Tuning a nanobody against a DNA repair methyltransferase

The starting design is a 114-residue nanobody that sits against a helix and the neighboring loops of its target, methylated-DNA–protein-cysteine S-methyltransferase. All structures are computed, and each effect described here rests on how a predicted interface is rated, with nothing measured. Residues are numbered sequentially along each chain, without an antibody numbering scheme.

Target: MARELRSKSFDEKVWLKLKEIPYGRVTTYKAIAIALGKPNAARAVGNACRKNPSAPDVPCHRVVKSNGGLGGYAKGPKRKKLLLQSEGVEIKNGVVENFYKILLKPRHI

Starting nanobody: QVQLVESGGGLVQAEGSLRLSCLVSGDVSNLNIVGWYRQAPGKQREFVARIDVLGDKDYADSVRGRFTISKDNSKKTLYLQMGSLQPEDTAVYYCRLQYYRDYWGQGTQVTVSS

Modelled complex:
């Protein structure tokens, strides 16, 4: 067969995109939605992240809100903050510092 | 400059035990987030055990109850105590440290014979 006919679920596609986010970088729920060709699906991306069976190795903690606010995490917000800080991501008042310098755009995911 | 060196691997019979060590050298004050991973021939590297950012221990289902992760901050050493070993546990075992960067050891071979 020259072409694969099987497709992955939306959640599985999200989890594959999460693997593209390098250590010490972040992206947004919206950026992942755009990268998947579903620009209005940011909430569904968030739901997929919460269902991530392989956190933190599949790095859903590296996905934040478009304004740089942390958002939720499958294992709780305290762990998300500490994980990001351990990766050198600075967080002040619940917001990623230097957000635009470490943000990955949809093209890079 | 941080380096991780695993030791304690070897050949062991099924149902046997082995203790892996991972010595962390370099400018590291604490072993905050550490783990063990393994890779069998022809397979992807898989998670085995972790001490997470809050100090909680997590295990892959395939090893839960048989393996114990621990650390000694004063010796900068991570351990994996492996009990009730089975042939399916045969792999190269890697330690991992997350400390501002992601650091990996070179691996130590564990071979479990039937």
């Amino acid at each position: 067969m020259a072409r694969e006919l099987r497709s992955k679920s939306f959640d599985e596609k999200v989890w594959l995109k999460l693997k593209e986010i390098p250590y010490g970088r972040v992206t947004t729920y919206k950026a992942i939605a755009i990268a998947l060709g579903k620009p209005n699906a940011a909430r569904a991306v968030g739901n997929a992240c919460r269902k991530n069976p392989s956190a933190p190795d599949v790095p859903c903690h590296r996905v934040v809100k478009s304004n740089g606010g942390l958002g939720g995490y499958a294992k709780g917000p305290k762990r998300k903050k500490l994980l990001l800080q351990s990766e050198g991501v600075e967080i002040k008042n619940g917001v990623v510092e230097n957000f635009y310098k470490i943000l990955l755009k949809p093209r890079h995911i | 400059q941080v380096q991780l060196v695993e030791s304690g691997g070897g050949l062991v019979q099924a149902e046997g035990s082995l203790r892996l060590s991972c010595l962390v050298s370099g400018d590291v004050s604490n072993l905050n987030i550490v783990g063990w991973y393994r890779q069998a021939p022809g397979k992807q590297r898989e998670f085995v055990a972790r001490i997470d950012v809050l100090g909680d221990k997590d295990y892959a289902d395939s090893v839960r109850g048989r393996f114990t992760i621990s650390k000694d901050n004063s010796k900068k050493t991570l351990y994996l105590q492996m009990g009730s070993l089975q042939p399916e546990d045969t792999a190269v075992y890697y330690c991992r440290l997350q400390y501002y960067r992601d650091y990996w050891g070179q691996g130590t071979q564990v071979t479990v014979s039937s």

The nanobody's CDR2 loop lies along the helix. Its Val53 and Leu54 rest on the stretch bearing target Lys78, Arg79 and Leu82, while its Asp52 and Asp56 form salt bridges with target Arg79, and its Asp58 with target Lys75. Target Asp57 is held by the binder's Tyr37, Arg50 and Arg96. CDR3 meets target Tyr23 and Ser86. Each trial alters the parent, meaning the best design so far, and is compared with it.

Trial 1 changes Ile33 to His in CDR1 and Tyr100 to Arg in CDR3. Ile33 only grazes target Leu83 and Ser86, and Tyr100 makes a backbone-to-backbone hydrogen bond with that serine. Computed binding goes down, and the variant has no reliable placement on the target. Arginine could make the same backbone bond, so the old contacts offer little explanation.

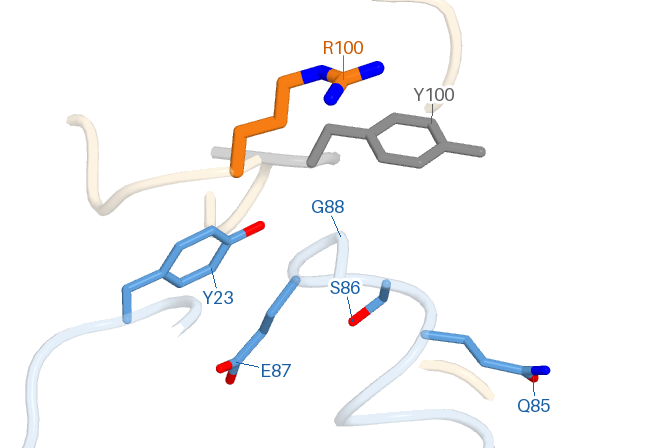
Tyr100 to Arg near target Tyr23, Ser86 and Gly88, with the old side chain gray, the new one orange and target residues blue. Each close-up shows one of several predicted models, with close polar atoms joined by dashes; only those that persist from model to model count as bonds in the text.

Trial 2 makes two CDR3 substitutions, Arg96 to Asn and Arg101 to Met. Arg96 pairs with target Asp57, and Arg101 has a backbone hydrogen bond to target Tyr23. The result is a poorer predicted binder with an uncertain pose. Removing two positive charges may weaken attraction to the target's nearby acidic groups.

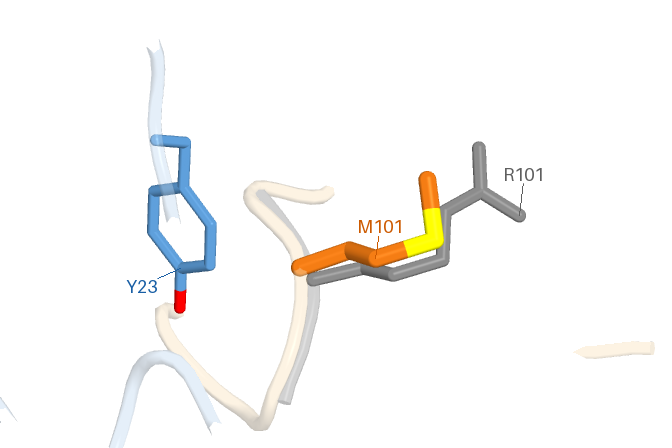
Arg101 to Met beside target Tyr23, overlaid on the parent's pose.

Trial 3 combines Asp52 to Thr with Asp102 to Glu. Asp52 bridges to target Arg79, and Asp102 lies against target Tyr23. Predicted affinity is lower, and no clear binding mode emerges. Neutral threonine cannot form a salt bridge, which makes it the likelier culprit.

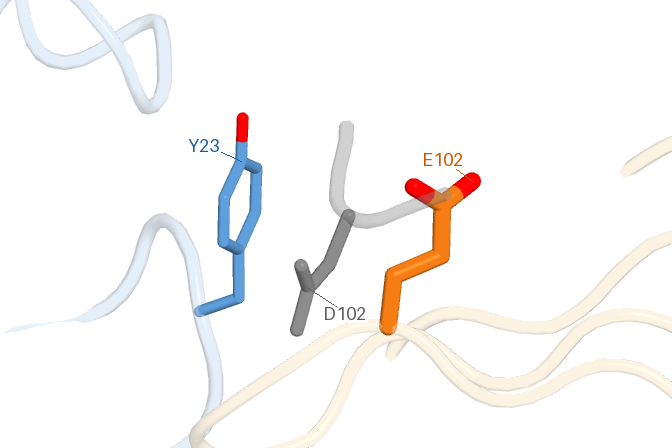
Asp102 to Glu beside target Tyr23.

Trial 4 changes Tyr100 to Asp and Arg101 to Glu, at the CDR3 positions that make backbone bonds to target Ser86 and Tyr23. This is a large predicted loss, leaving the complex ill defined. The loop turns much more negative close to target Glu87, so repulsion is a plausible cause.

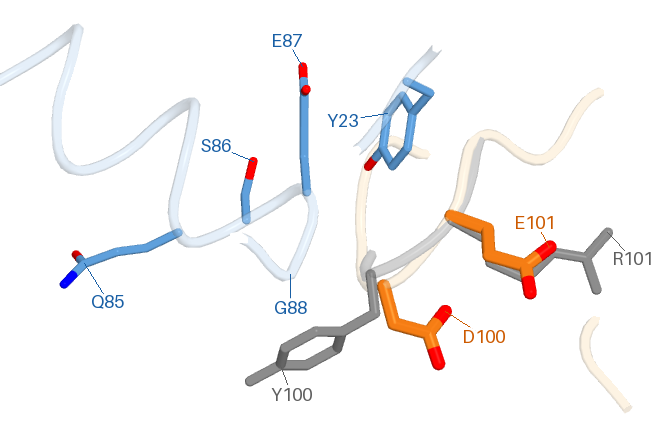
Tyr100 to Asp and Arg101 to Glu near target Tyr23, Ser86 and Glu87, overlaid on the parent's pose.

Trial 5 pairs Gln98 to Ser with Asp102 to Glu. Both original CDR3 residues lean on target Tyr23. Computed binding goes up, and this variant becomes the parent. Both replacements keep that packing, and Ser98 adds a hydrogen bond to the tyrosine. A short side chain may place its polar group better than glutamine does, though neither substitution is tested alone. The gain comes even though the binder's Arg96 loses its bridge to target Asp57 and now sits near the like-charged target Arg62.

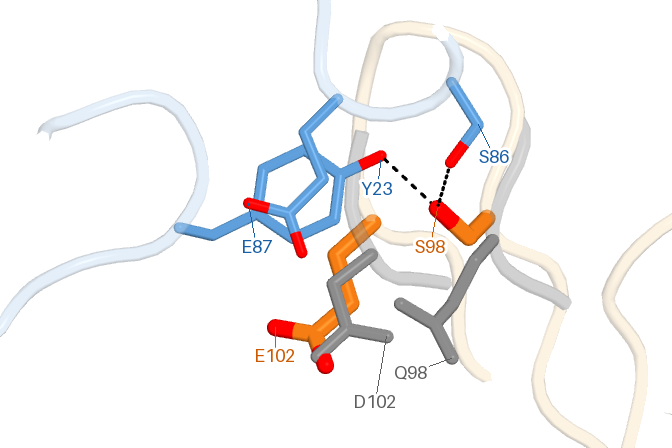
Gln98 to Ser and Asp102 to Glu with target Tyr23, Ser86 and Glu87.

Trial 6 introduces Asp52 to Trp, Ser98 to Gly and Glu102 to Gly. The first position pairs with target Arg79, and the other two contact target Tyr23. Predicted affinity is far lower, with no dependable pose. A bulky ring replaces a charge partner, while the glycines strip away side chains and probably loosen CDR3.

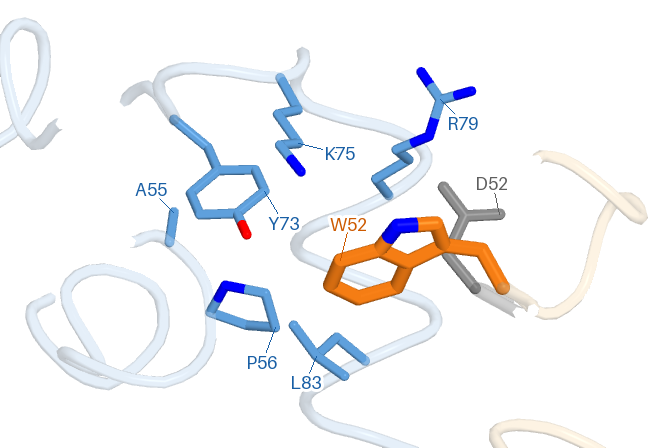
Asp52 to Trp among target Pro56, Lys75, Arg79 and Leu83, overlaid on the parent's pose.

Trial 7 applies Ile33 to His and Tyr100 to Arg to the current parent. As before, Ile33 skims target Leu83 and Ser86, and Tyr100 bonds to the backbone of Ser86. Computed binding goes down sharply, and the placement is again unresolved. The revised CDR3 evidently does not make this pair acceptable.

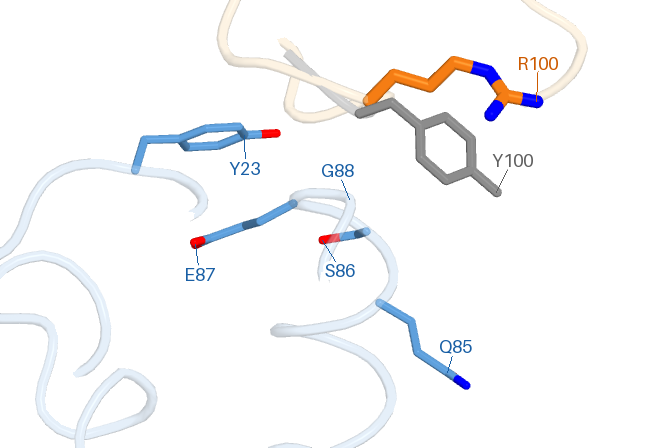
Tyr100 to Arg near target Ser86, Glu87 and Gly88, overlaid on the parent's pose.

Trial 8 changes Ile33 to Met, Asp52 to Thr and Glu102 to Tyr. These positions respectively brush target Leu83 and Ser86, bridge to Arg79 and rest on Tyr23. The variant is a much poorer predicted binder and finds no convincing fit. As in trial 3, losing the acid at 52 is a suspect, but the other substitutions could contribute.

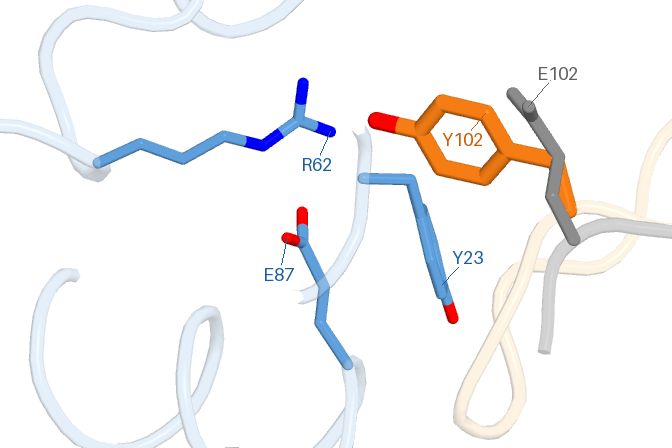
Glu102 to Tyr near target Tyr23, Arg62 and Glu87, overlaid on the parent's pose.

Trial 9 makes Val53 to Leu and Ser98 to Asp. Val53 nestles against target Arg79 and Leu82, and Ser98 hydrogen-bonds to target Tyr23. A large predicted loss follows, with the pose in doubt. Leucine may be too long for its spot on the helix, or aspartate may sit uncomfortably near target Glu87.

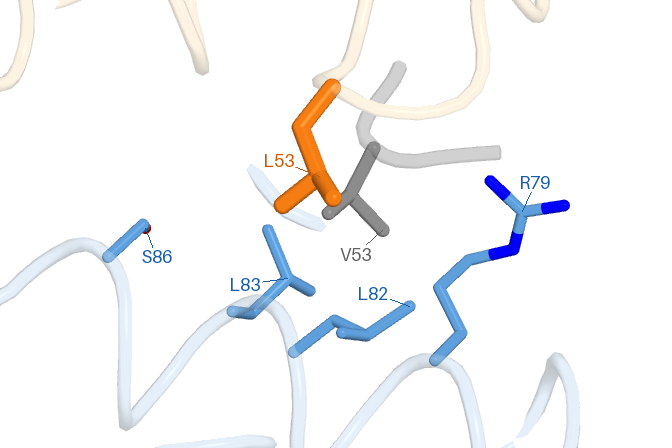
Val53 to Leu against target Arg79, Leu82, Leu83 and Ser86.

Trial 10 combines Leu54 to Tyr, Arg96 to Pro and Tyr100 to Asp. In this parent Leu54 covers target Lys78 and Arg79, Arg96 is near target Arg62, and Tyr100 bonds to target Ser86. Predicted affinity is much lower, and no trustworthy complex forms. Any relief from separating the arginines seems outweighed, perhaps because proline distorts the strand at the base of CDR3.

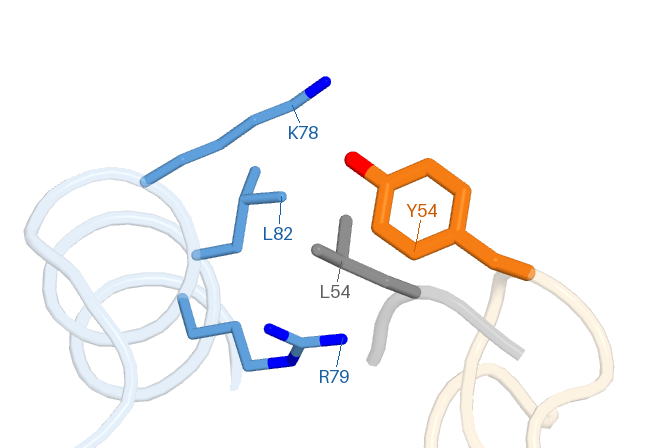
Leu54 to Tyr by target Lys78, Arg79 and Leu82, overlaid on the parent's pose.

Trial 11 changes Leu54 to Ile and Tyr99 to Arg. Leu54 lies across target Lys78 and Arg79, whereas Tyr99 makes only glancing contact with target Tyr23 and Ser86. Computed binding goes down steeply, without a settled orientation. Isoleucine is just as hydrophobic as leucine but branches closer to the backbone, which could spoil the fit or the CDR2 turn.

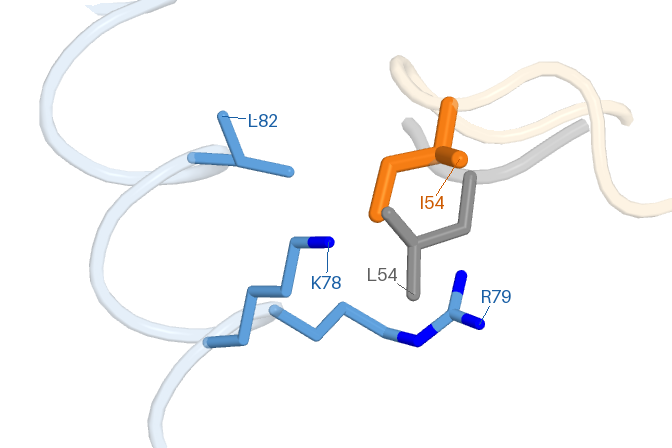
Leu54 to Ile by target Lys78, Arg79 and Leu82.

Trial 12 makes Asp52 to Ser and Tyr100 to Ala, at the partners of target Arg79 and Ser86 respectively. The outcome is a far poorer predicted binder whose position is unclear. Alanine can still offer a backbone bond, but serine cannot replace a charge, so suspicion again falls on position 52.

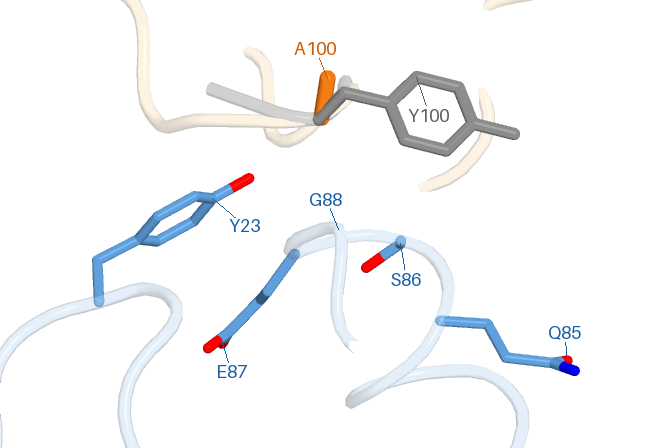
Tyr100 to Ala near target Tyr23, Ser86 and Gly88, overlaid on the parent's pose.

Trial 13 pairs Leu54 to Ile with Tyr99 to Asp. The leucine rests on target Lys78 and Arg79, and the tyrosine just reaches target Tyr23 and Ser86. The predicted loss is large, with no firm pose. Ile54 has now fared badly alongside opposite charges at 99, which points toward the isoleucine, although losing Tyr99 is also common to both trials.

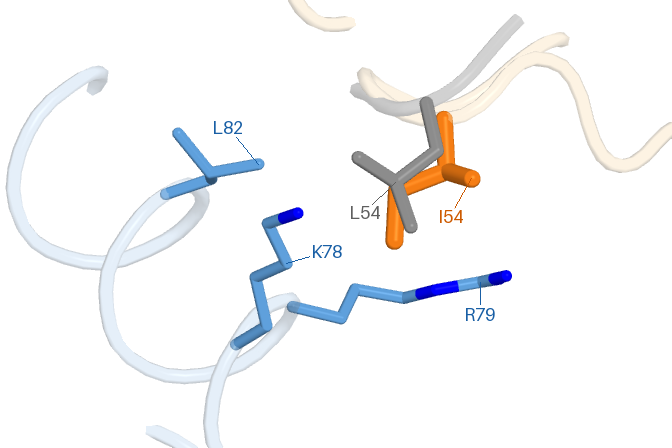
Leu54 to Ile alongside target Lys78, Arg79 and Leu82.

Trial 14 introduces Ile33 to Asn, Ser98 to Tyr and Glu102 to Asp. Ile33 sits at the fringe of target Leu83 and Ser86, while the other two touch target Tyr23. Predicted affinity is far lower, and the docking is ambiguous. Asp102 is tolerated in the starting design, so the likelier problems are a large ring in serine's place or the polar residue at 33.

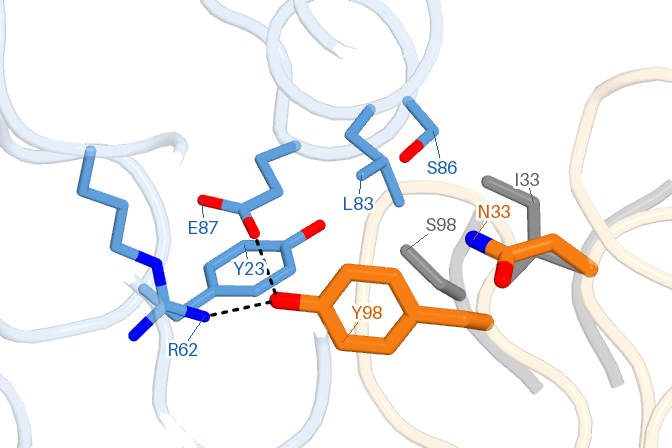
Ser98 to Tyr and Ile33 to Asn near target Tyr23, Leu83, Ser86 and Glu87.

Trial 15 changes Ile33 to His, Asp58 to Glu and Tyr100 to Arg. Ile33 grazes target Leu83 and Ser86, Asp58 in this parent only just reaches target Lys75, and Tyr100 bonds to the backbone of target Ser86. This is a predicted gain, and all three substitutions pass into the new parent.

Glu58 forms a salt bridge with target Lys75, probably helped by its extra methylene group. Arg100 keeps the backbone bond and lies against target Gly88, while His33 stays peripheral. Elsewhere, the binder's Val53 reaches target Leu83, its Leu54 regains target Leu82, and its Ser98 bonds to the backbone of target Ser86. Trial 7 differs only in lacking Glu58, so that substitution makes the difference in this background. Whether His33 and Arg100 add anything remains open.

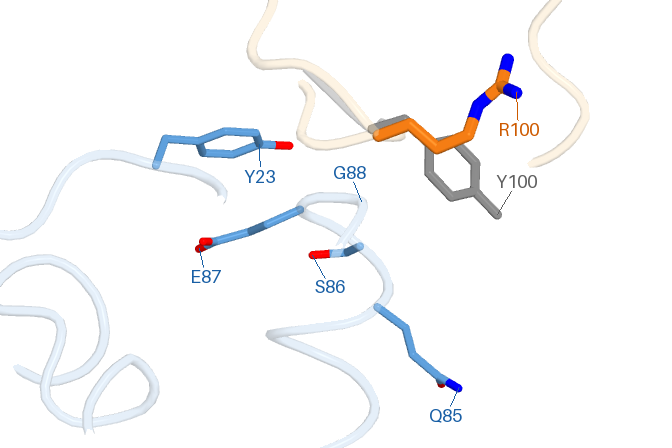
Tyr100 to Arg with target Tyr23, Ser86, Glu87 and Gly88.

Trial 16 combines Asp52 to Ser, Leu54 to Arg and Arg96 to Asn. Asp52 bridges to target Arg79, Leu54 covers target Lys78, Arg79 and Leu82, and Arg96 neighbors target Arg62. Computed binding goes down a long way, and the pose becomes unreliable. Removing an acid and adding a base opposite a positively charged helix is likely to be unfavorable on both counts.

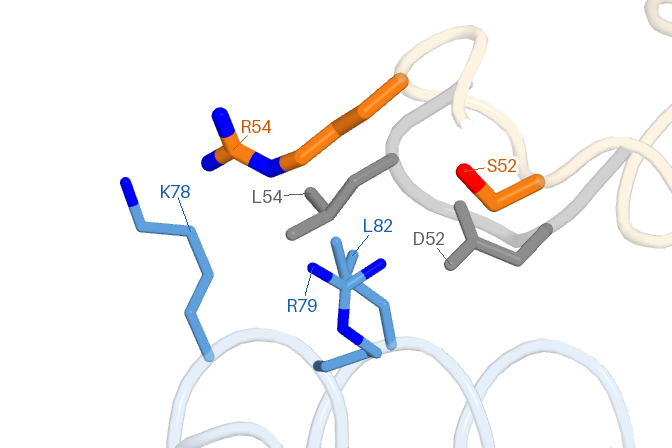
Leu54 to Arg and Asp52 to Ser facing target Lys78, Arg79 and Leu82, overlaid on the parent's pose.

Trial 17 makes Leu54 to Trp and Glu102 to Val. Leu54 fits against target Lys78, Arg79 and Leu82, and Glu102 against target Tyr23. The variant is a much poorer predicted binder with no well-defined placement. Tryptophan may be the wrong shape for the leucine's site, and valine gives up both reach and charge.

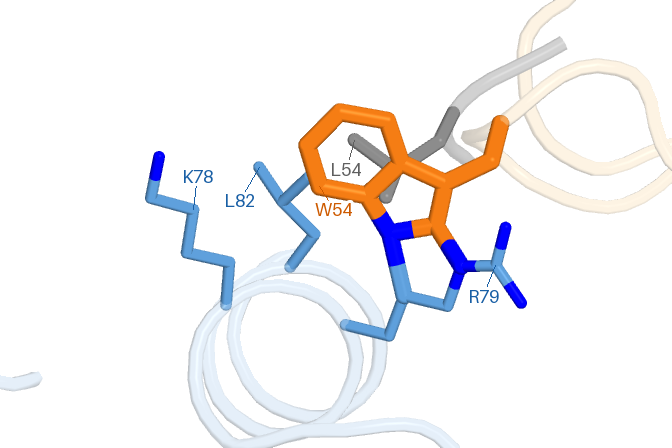
Leu54 to Trp by target Lys78, Arg79 and Leu82.

Trial 18 changes the binder's Lys57 to Pro in CDR2 and Tyr99 to Asp in CDR3. Lys57 has no lasting contact with the target, and Tyr99 lightly brushes target Tyr23 and Ser86. Predicted affinity is higher, and both substitutions are kept. The contacts at these positions stay the same, so they do not explain the gain. Proline might stiffen CDR2, or a more negative binder might suit this lysine- and arginine-rich target. Since Asp99 is tolerated here, Ile54 looks more suspect in trial 13, though the parents differ.

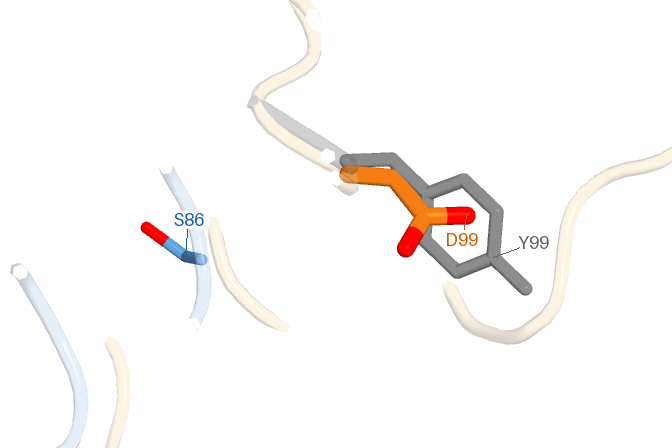
Tyr99 to Asp near target Ser86.

Trial 19 pairs the binder's Asp56 to Asn with Glu102 to Arg. Asp56 forms a salt bridge with target Arg79, and Glu102 rests on target Tyr23. The result is a large predicted loss and an indeterminate pose. Asparagine keeps aspartate's shape without its charge, and the new arginine may be repelled by target Arg62. Either could be responsible.

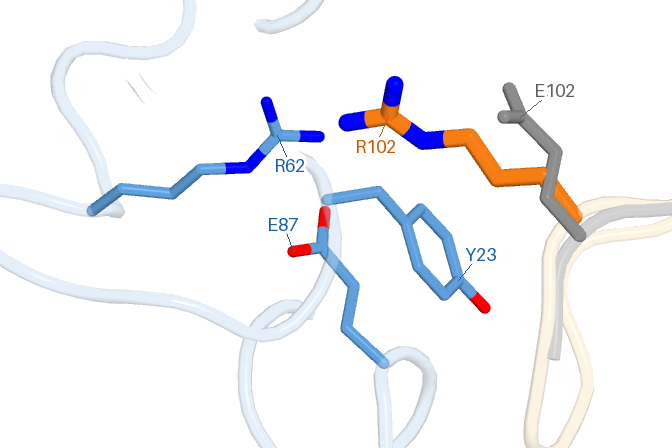
Glu102 to Arg near target Tyr23, Arg62 and Glu87, overlaid on the parent's pose.

The best design overall is the one from trial 18, a far better predicted binder than the start, with a confidently modelled interface. It carries Ile33 to His, Lys57 to Pro, Asp58 to Glu, Gln98 to Ser, Tyr99 to Asp, Tyr100 to Arg and Asp102 to Glu.

Final nanobody: QVQLVESGGGLVQAEGSLRLSCLVSGDVSNLNHVGWYRQAPGKQREFVARIDVLGDPEYADSVRGRFTISKDNSKKTLYLQMGSLQPEDTAVYYCRLSDRREYWGQGTQVTVSS

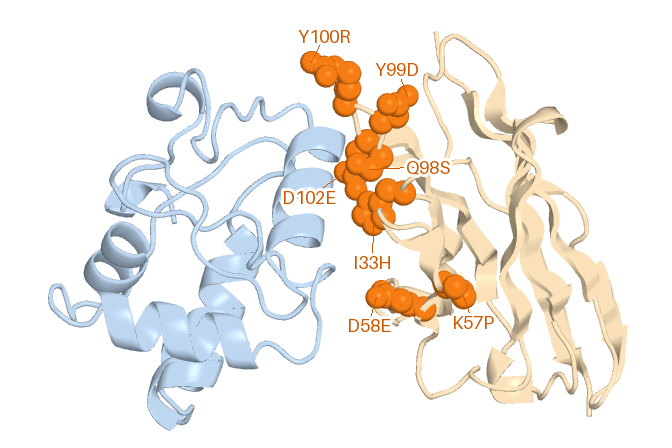
The final complex, with the target pale blue, the binder pale orange and side chains that differ from the start as orange spheres.

Against this target, the predictions favor a CDR2 that combines acids with modest hydrophobic side chains. The binder's Asp52 and Asp56 pair with target Arg79, and its Glu58 has the length to reach target Lys75. Its Val53 and Leu54 cover the helix from target Lys78 to Leu83. Nearby, its Tyr37 and Arg50 hold target Asp57, though neither is varied in these trials.

In CDR3, the predictions favor a small hydrogen-bonding serine at 98 to engage target Tyr23 and Ser86, glutamate at 102 against that tyrosine, and intact backbone bonds from positions 100 and 101. They argue against neutralizing the acids that face target Arg79, reshaping Val53 or Leu54, enlarging Ser98, or making both 100 and 101 acidic. Every trial changes several residues together, so these warnings are inferences, and a pair that is a predicted loss in one setting can be part of a predicted gain in another.